Interviewer: A helix-borne tryptophan stands out in the site on our target, the winged helix-turn-helix protein DUF2582 from Fusobacteriota. The binder is a nanobody, numbered sequentially along its chain.

The target sequence is: MKYSFEMIGNNAGIIWKTLADKPKQSIVELEKETKLKRDEILLALGWLIKEDKLTYEKIGRGIKFYLK

The starting nanobody is: QVQLVESGGGLVQAGGSLRLSCAASGRTSRILLVGWFRQAPGKEREFVAAIFSFFSGTYYADSVKGRFTISRDNAKNTVYLQMNSLKPEDTAVYYCAAGLGKPGPGSSEEVYDYWGQGTQVTVSS

Modelled complex:
């Protein structure tokens, strides 16, 4: 089940590891890097925000996410 | 390369408690998830509990919820399973496992890359 606590938390770990290696990624870039789907990435980003592990900035017309 | 060593197993009477330890060595900074599984004789290995290495978050199989507590000490690279109110059906070999970032639910064996040797827990009635 893609939307369980177990899945979202595990996907958050995958996103965290990805951002540690390659900072400042958009959702599109994260899709390419992790092969997770957009909704999986959004839920994982929400988890990281809840954990106070994540921030963002506007770069041009887009939003990039990076670890605090 | 990650190595996991379980300890703390033994014989205990029903209603008793045991604390299992899972000591990790090697490239432990890559561990994102540690889980405990158990296998009773003649049964398939089943999920018990898991903890995230860098997040607040734990989860448990329904059969152990309220009785077992998973915790970690990152300074010692060790994960613990506190098992209280033990029942004879908890008798099994307990394995710890470490996941490095495979997709999937943490209750599934497929997300774990490294496994310990197991420690025997026997609960007598």
């Amino acid at each position: 089940m893609k939307y369980s606590f177990e899945m979202i938390g595990n996907n958050a770990g995958i996103i965290w590891k990805t951002l540690a290696d390659k900072p400042k990624q958009s959702i599109v870039e994260l899709e390419k890097e992790t092969k997770l789907k957009r909704d999986e990435i959004l839920l994982a980003l929400g988890w990281l925000i809840k954990e106070d592990k994540l921030t963002y900035e506007k770069i041009g017309r887009g939003i990039k996410f990076y670890l605090k | 390369q990650v190595q996991l060593v379980e300890s703390g197993g033994g014989l205990v009477q029903a209603g008793g408690s045991l604390r299992l330890s899972c000591a990790a060595s090697g490239r432990t900074s890559r561990i994102l998830l540690v889980g405990w599984f158990r296998q009773a004789p003649g049964k398939e290995r089943e999920f018990v509990a898991a903890i995230f290495s860098f997040f607040s978050g734990t989860y448990y199989a329904d059969s152990v919820k309220g009785r077992f507590t998973i915790s970690r000490d990152n300074a010692k690279n060790t994960v613990y399973l506190q098992m209280n109110s033990l029942k004879p059906e908890d008798t099994a070999v307990y394995y710890c496992a470490a996941g490095l970032g495979k997709p999937g639910p943490g209750s599934s064996e497929e997300v774990y890359d490294y496994w310990g040797q197991g420690t025997q827990v026997t609960v007598s009635s």

How do they meet?

Designer: Every structure and outcome here is a prediction, with no measurement behind it. The binder's Phe52 and Phe55, in the CDR2 loop, rest against that tryptophan, Trp47. CDR1 lies by the target's Gly13 and Lys17, while CDR3 hydrogen-bonds to its Glu6, Asn10 and Lys17.

Interviewer: What happens to affinity when Leu100→Ala + Gly104→Lys is introduced into CDR3?

Designer: Predicted affinity falls. Originally, the backbones at these positions bond to target Lys17 and Asn10, respectively. The variant has no reliable modelled placement, and neither mutation can be blamed alone. The starting design stays.

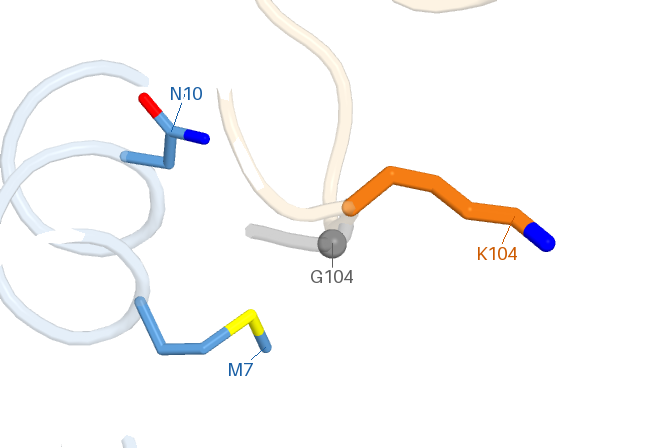
Binder mutation Gly104→Lys is shown by target Met7 and Asn10, with the old side chain gray, the new one orange and target residues blue. These views use one predicted model apiece and draw its polar contacts as dashes; the text goes by what most predictions agree on, which may be fewer bonds.

Interviewer: Is Ser56→Ala, in CDR2, a favourable change?

Designer: It is predicted to be neutral, and is not kept. Alanine gives up serine's hydrogen bonds to target Glu51, while contacts shift in the other loops. Those bonds seem dispensable, or the shifts compensate.

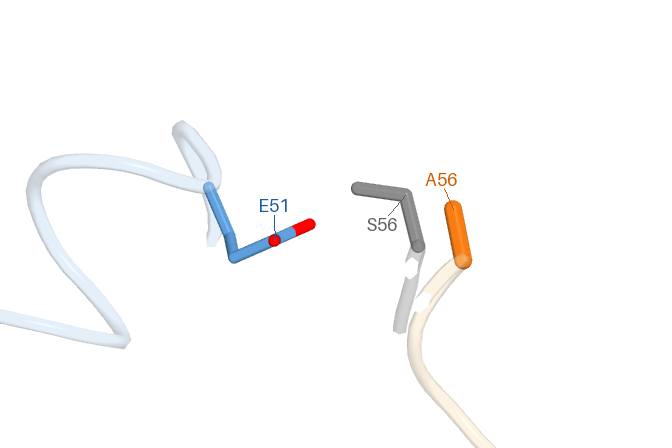
Binder mutation Ser56→Ala is shown with target Glu51.

Interviewer: After Lys102→Arg in CDR3, how well does the nanobody bind?

Designer: Better than before, the prediction says. Either residue bonds to target Asn10 through its backbone, and binder Phe55 now also touches target Lys53, so the benefit may be indirect. This becomes the best design so far.

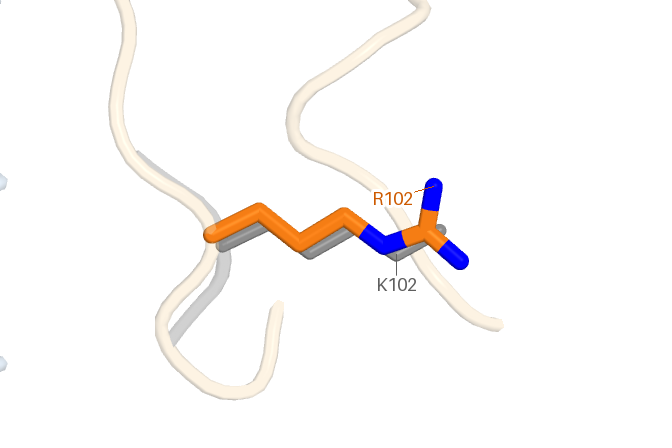
Binder mutation Lys102→Arg is shown, with no target residue near enough to draw.

Interviewer: Summarise the binding consequence of Phe55→Glu + Ser56→Asn.

Designer: Greatly reduced predicted binding, so both are discarded. Phe55 nestles among the target's Ala12, Gly13, Trp16, Trp47, Leu48, Glu51 and Lys53, and the Ser56 backbone bonds to that glutamate. The variant cannot be placed with confidence. Burying a negative charge beside Glu51 is plausibly costly, though the asparagine may contribute.

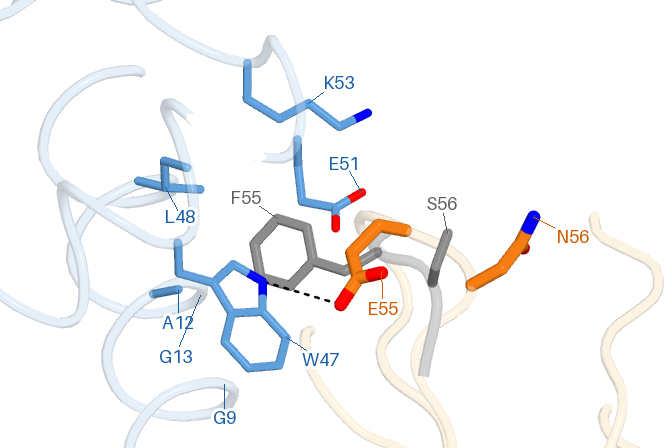
Binder mutations Phe55→Glu + Ser56→Asn are shown with target residues including Trp47, Leu48 and Glu51.

Interviewer: What does Gly104→Ile do to affinity?

Designer: Computed affinity drops, so glycine stays. Isoleucine preserves the backbone bond to target Asn10, but binder Arg102 loses its own. The binder's Leu32 and Phe52 also part from target Trp16 and Phe5, respectively. The added bulk may nudge the interface out of register.

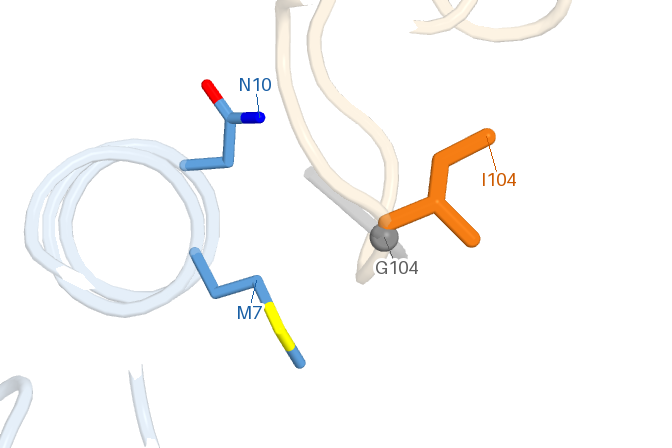
Binder mutation Gly104→Ile is shown with target Met7 and Asn10.

Interviewer: Does Tyr59→Phe, in CDR2, favour binding?

Designer: Yes, it is predicted to, and it joins Arg102 in the best design so far. Both rings lie against target Phe5 and Glu6, so the contacts don't explain the gain. Perhaps removing the hydroxyl spares the cost of drawing a polar group out of water.

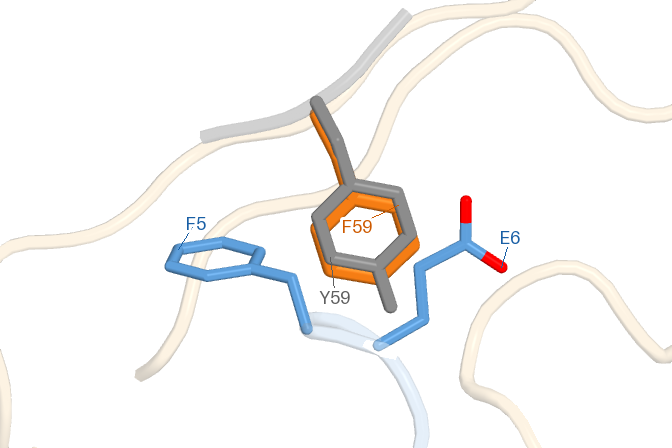
Binder mutation Tyr59→Phe is shown with target Phe5 and Glu6.

Interviewer: How well does that design bind after Gly104→Tyr?

Designer: It is expected to bind far less well, and the mutation is dropped. Glycine's backbone bonds to target Asn10, whereas the variant finds no convincing pose. There may be no room for a ring here.

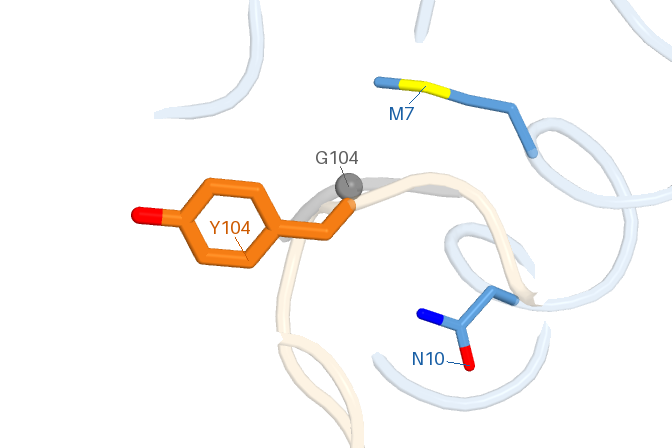
Binder mutation Gly104→Tyr is shown with target Met7 and Asn10.

Interviewer: How would you sum up Arg102→Ser?

Designer: Essentially unaltered binding in the prediction, so arginine stays. Serine keeps the backbone bond to target Asn10, and binder Gly106 gains one to the backbone of target Glu6. A positive charge at 102 therefore seems unnecessary.

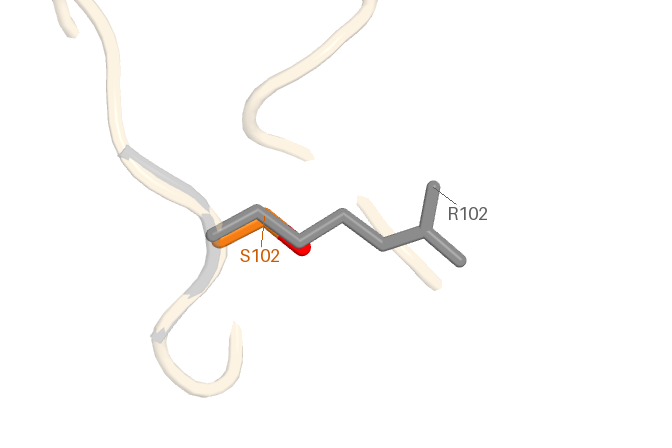
Binder mutation Arg102→Ser is shown, with no target residue close enough to include.

Interviewer: What happens to affinity with Ser107→Lys in CDR3?

Designer: Modelled affinity holds about steady, and serine is retained. Its hydrogen bond to target Glu6 gives way to lysine leaning on the same residue. Despite the opposite charges, no salt bridge appears.

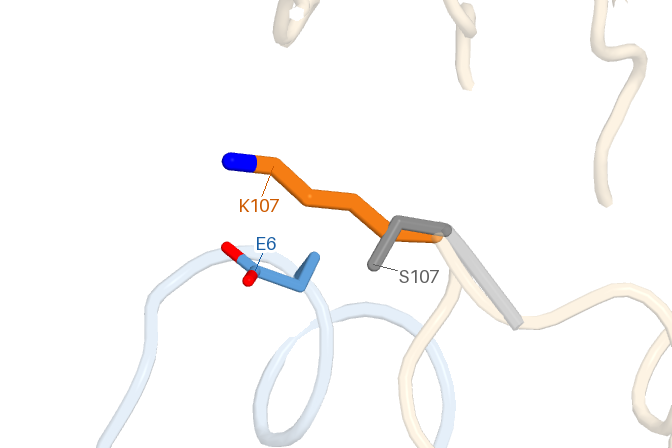
Binder mutation Ser107→Lys is shown with target Glu6.

Interviewer: Is Gly104→Asp favourable?

Designer: No, it is predicted to be strongly unfavourable, and is set aside. Without a trustworthy pose, the fate of the backbone bond to target Asn10 is unknown. Aspartate is fairly small, which suggests that even a modest side chain is hard to accommodate.

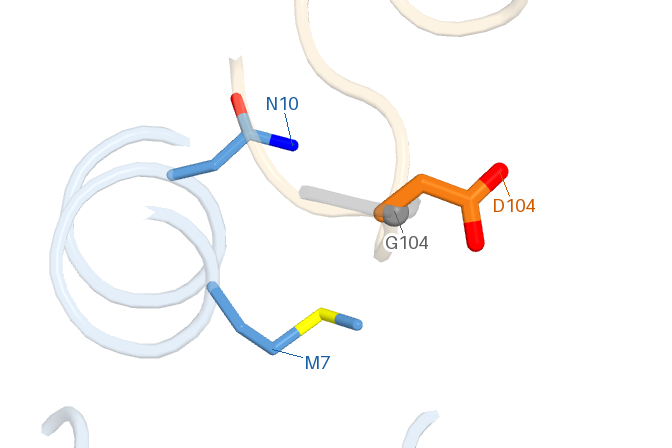
Binder mutation Gly104→Asp is overlaid on the earlier design's pose, with target Met7 and Asn10.

Interviewer: After Phe54→Leu + Thr58→Ser in CDR2, how well does it bind?

Designer: Better, by prediction, and both enter the best design so far. Leucine takes over the ring's hydrophobic contact with target Trp16, while binder Phe55 loses touch with that tryptophan. Position 58 only grazes target Phe5 either way. The contacts offer no clear cause, and neither mutation can take sole credit.

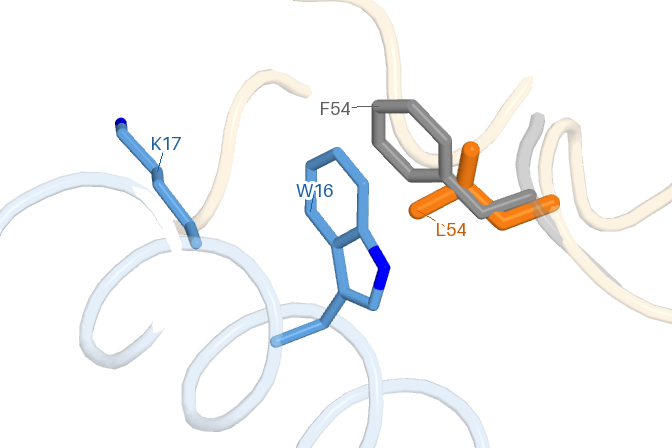
Binder mutation Phe54→Leu is shown with target Trp16 and Lys17.

Interviewer: Summarise the consequence of Gly104→Arg.

Designer: Reduced computed binding, so it is not adopted. The backbone still bonds to target Asn10, and new contacts include a salt bridge from binder Arg30 to target Asp21. Yet binder Arg102 loses its bond to Asn10, as with isoleucine, hinting that a side chain at 104 disturbs the loop.

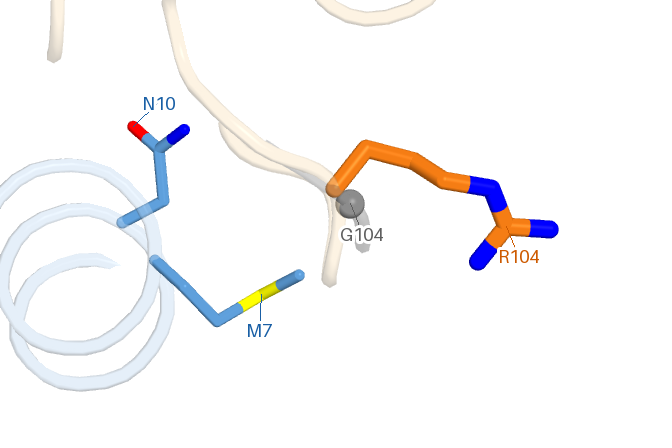
Binder mutation Gly104→Arg is shown with target Met7 and Asn10.

Interviewer: Where does affinity go with Ser58→Thr + Phe59→Arg?

Designer: It falls steeply in the prediction, and neither is kept. No dependable pose emerges. Threonine merely restores the original residue at the interface's edge, so I suspect the exchange of a ring lying on target Phe5 and Glu6 for a flexible, charged chain. The pair cannot establish that, though.

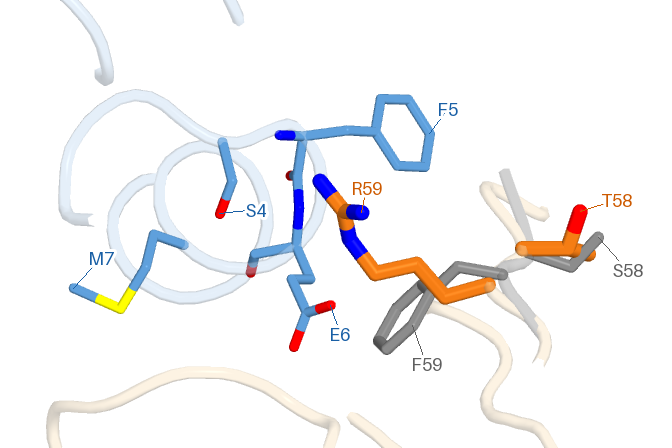
Binder mutations Ser58→Thr + Phe59→Arg are overlaid on the earlier design's pose, with target Ser4, Phe5, Glu6 and Met7.

Interviewer: Would Gly57→Met + Val111→His be favourable?

Designer: No, predicted binding is far worse, and both are left behind. Gly57 in CDR2 only brushes target Phe5, as Val111 in CDR3 does target Asn10. Such light contacts don't account for the loss, and the variant's placement is too uncertain to help.

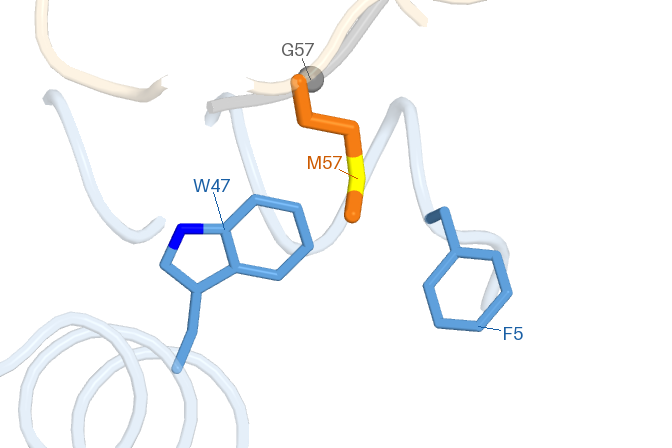
Binder mutation Gly57→Met is shown with target Phe5 and Trp47.

Interviewer: How well does it bind with Leu32→Met + Gly104→His?

Designer: Far less well, as modelled, so neither carries forward. In CDR1, methionine keeps leucine's contact with target Gly13 and adds Trp16. Histidine retains the backbone bond to target Asn10, and binder Ser56 gains bonds to target Glu51. These contacts leave the loss unexplained, although it matches the other replacements of Gly104.

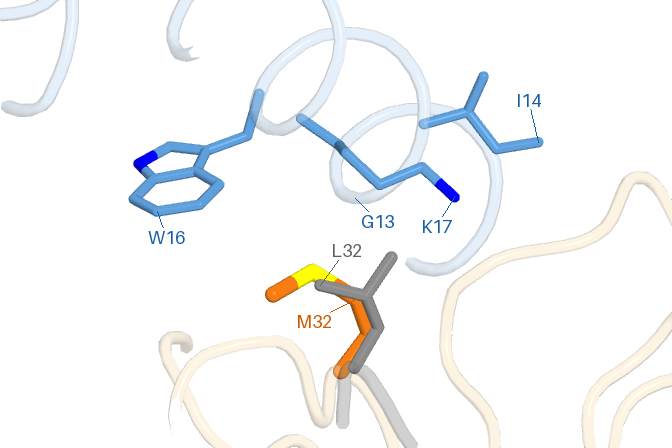
Binder mutation Leu32→Met is shown with target Gly13, Ile14, Trp16 and Lys17.

Interviewer: What is the binding consequence of Phe52→Ile?

Designer: Sharply reduced predicted binding, so phenylalanine stays. Its ring spans the target's Phe5, Gly9 and Trp47, while the variant has no well-defined pose. Isoleucine is hydrophobic too, so the flat shape and reach probably matter where the target's glycine leaves space between aromatics.

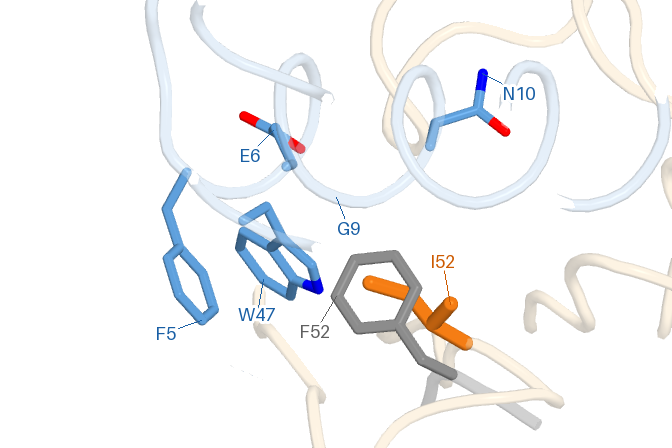
Binder mutation Phe52→Ile is shown with target residues including Phe5, Gly9 and Trp47.

Interviewer: Which design is best overall?

Designer: The one carrying Phe54→Leu + Thr58→Ser + Tyr59→Phe + Lys102→Arg. It is predicted to bind far better than the start, with moderate confidence in its interface.

Its sequence is: QVQLVESGGGLVQAGGSLRLSCAASGRTSRILLVGWFRQAPGKEREFVAAIFSLFSGSFYADSVKGRFTISRDNAKNTVYLQMNSLKPEDTAVYYCAAGLGRPGPGSSEEVYDYWGQGTQVTVSS

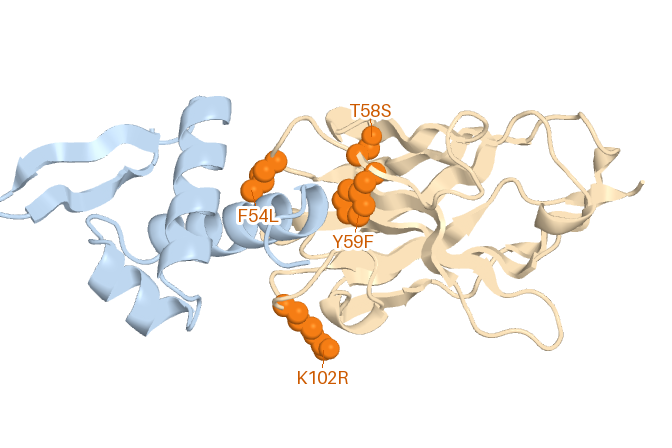
The final complex shows the target in pale blue and the binder in pale orange, with side chains that differ from the start as orange spheres.

Interviewer: What does this target want from a binder?

Designer: The predictions favour a hydrophobic CDR2 face: Phe52 over target Gly9, Phe55 against target Trp47 and Leu48, and Phe59, in preference to tyrosine, beside target Phe5. Leucine at 54 suffices against target Trp16.

CDR3 holds the target's Glu6, Asn10 and Lys17 mainly through backbone hydrogen bonds. Arginine or serine serves at binder position 102, and serine or lysine at 107, but 104 is best left as glycine, probably for its small size or backbone freedom.

The predictions argue against any side chain tried at 104 and against swapping the ring at 52 for isoleucine. More tentatively, since those mutations come in pairs, they discourage charge at 55 or 59 and added bulk at 57 or 111.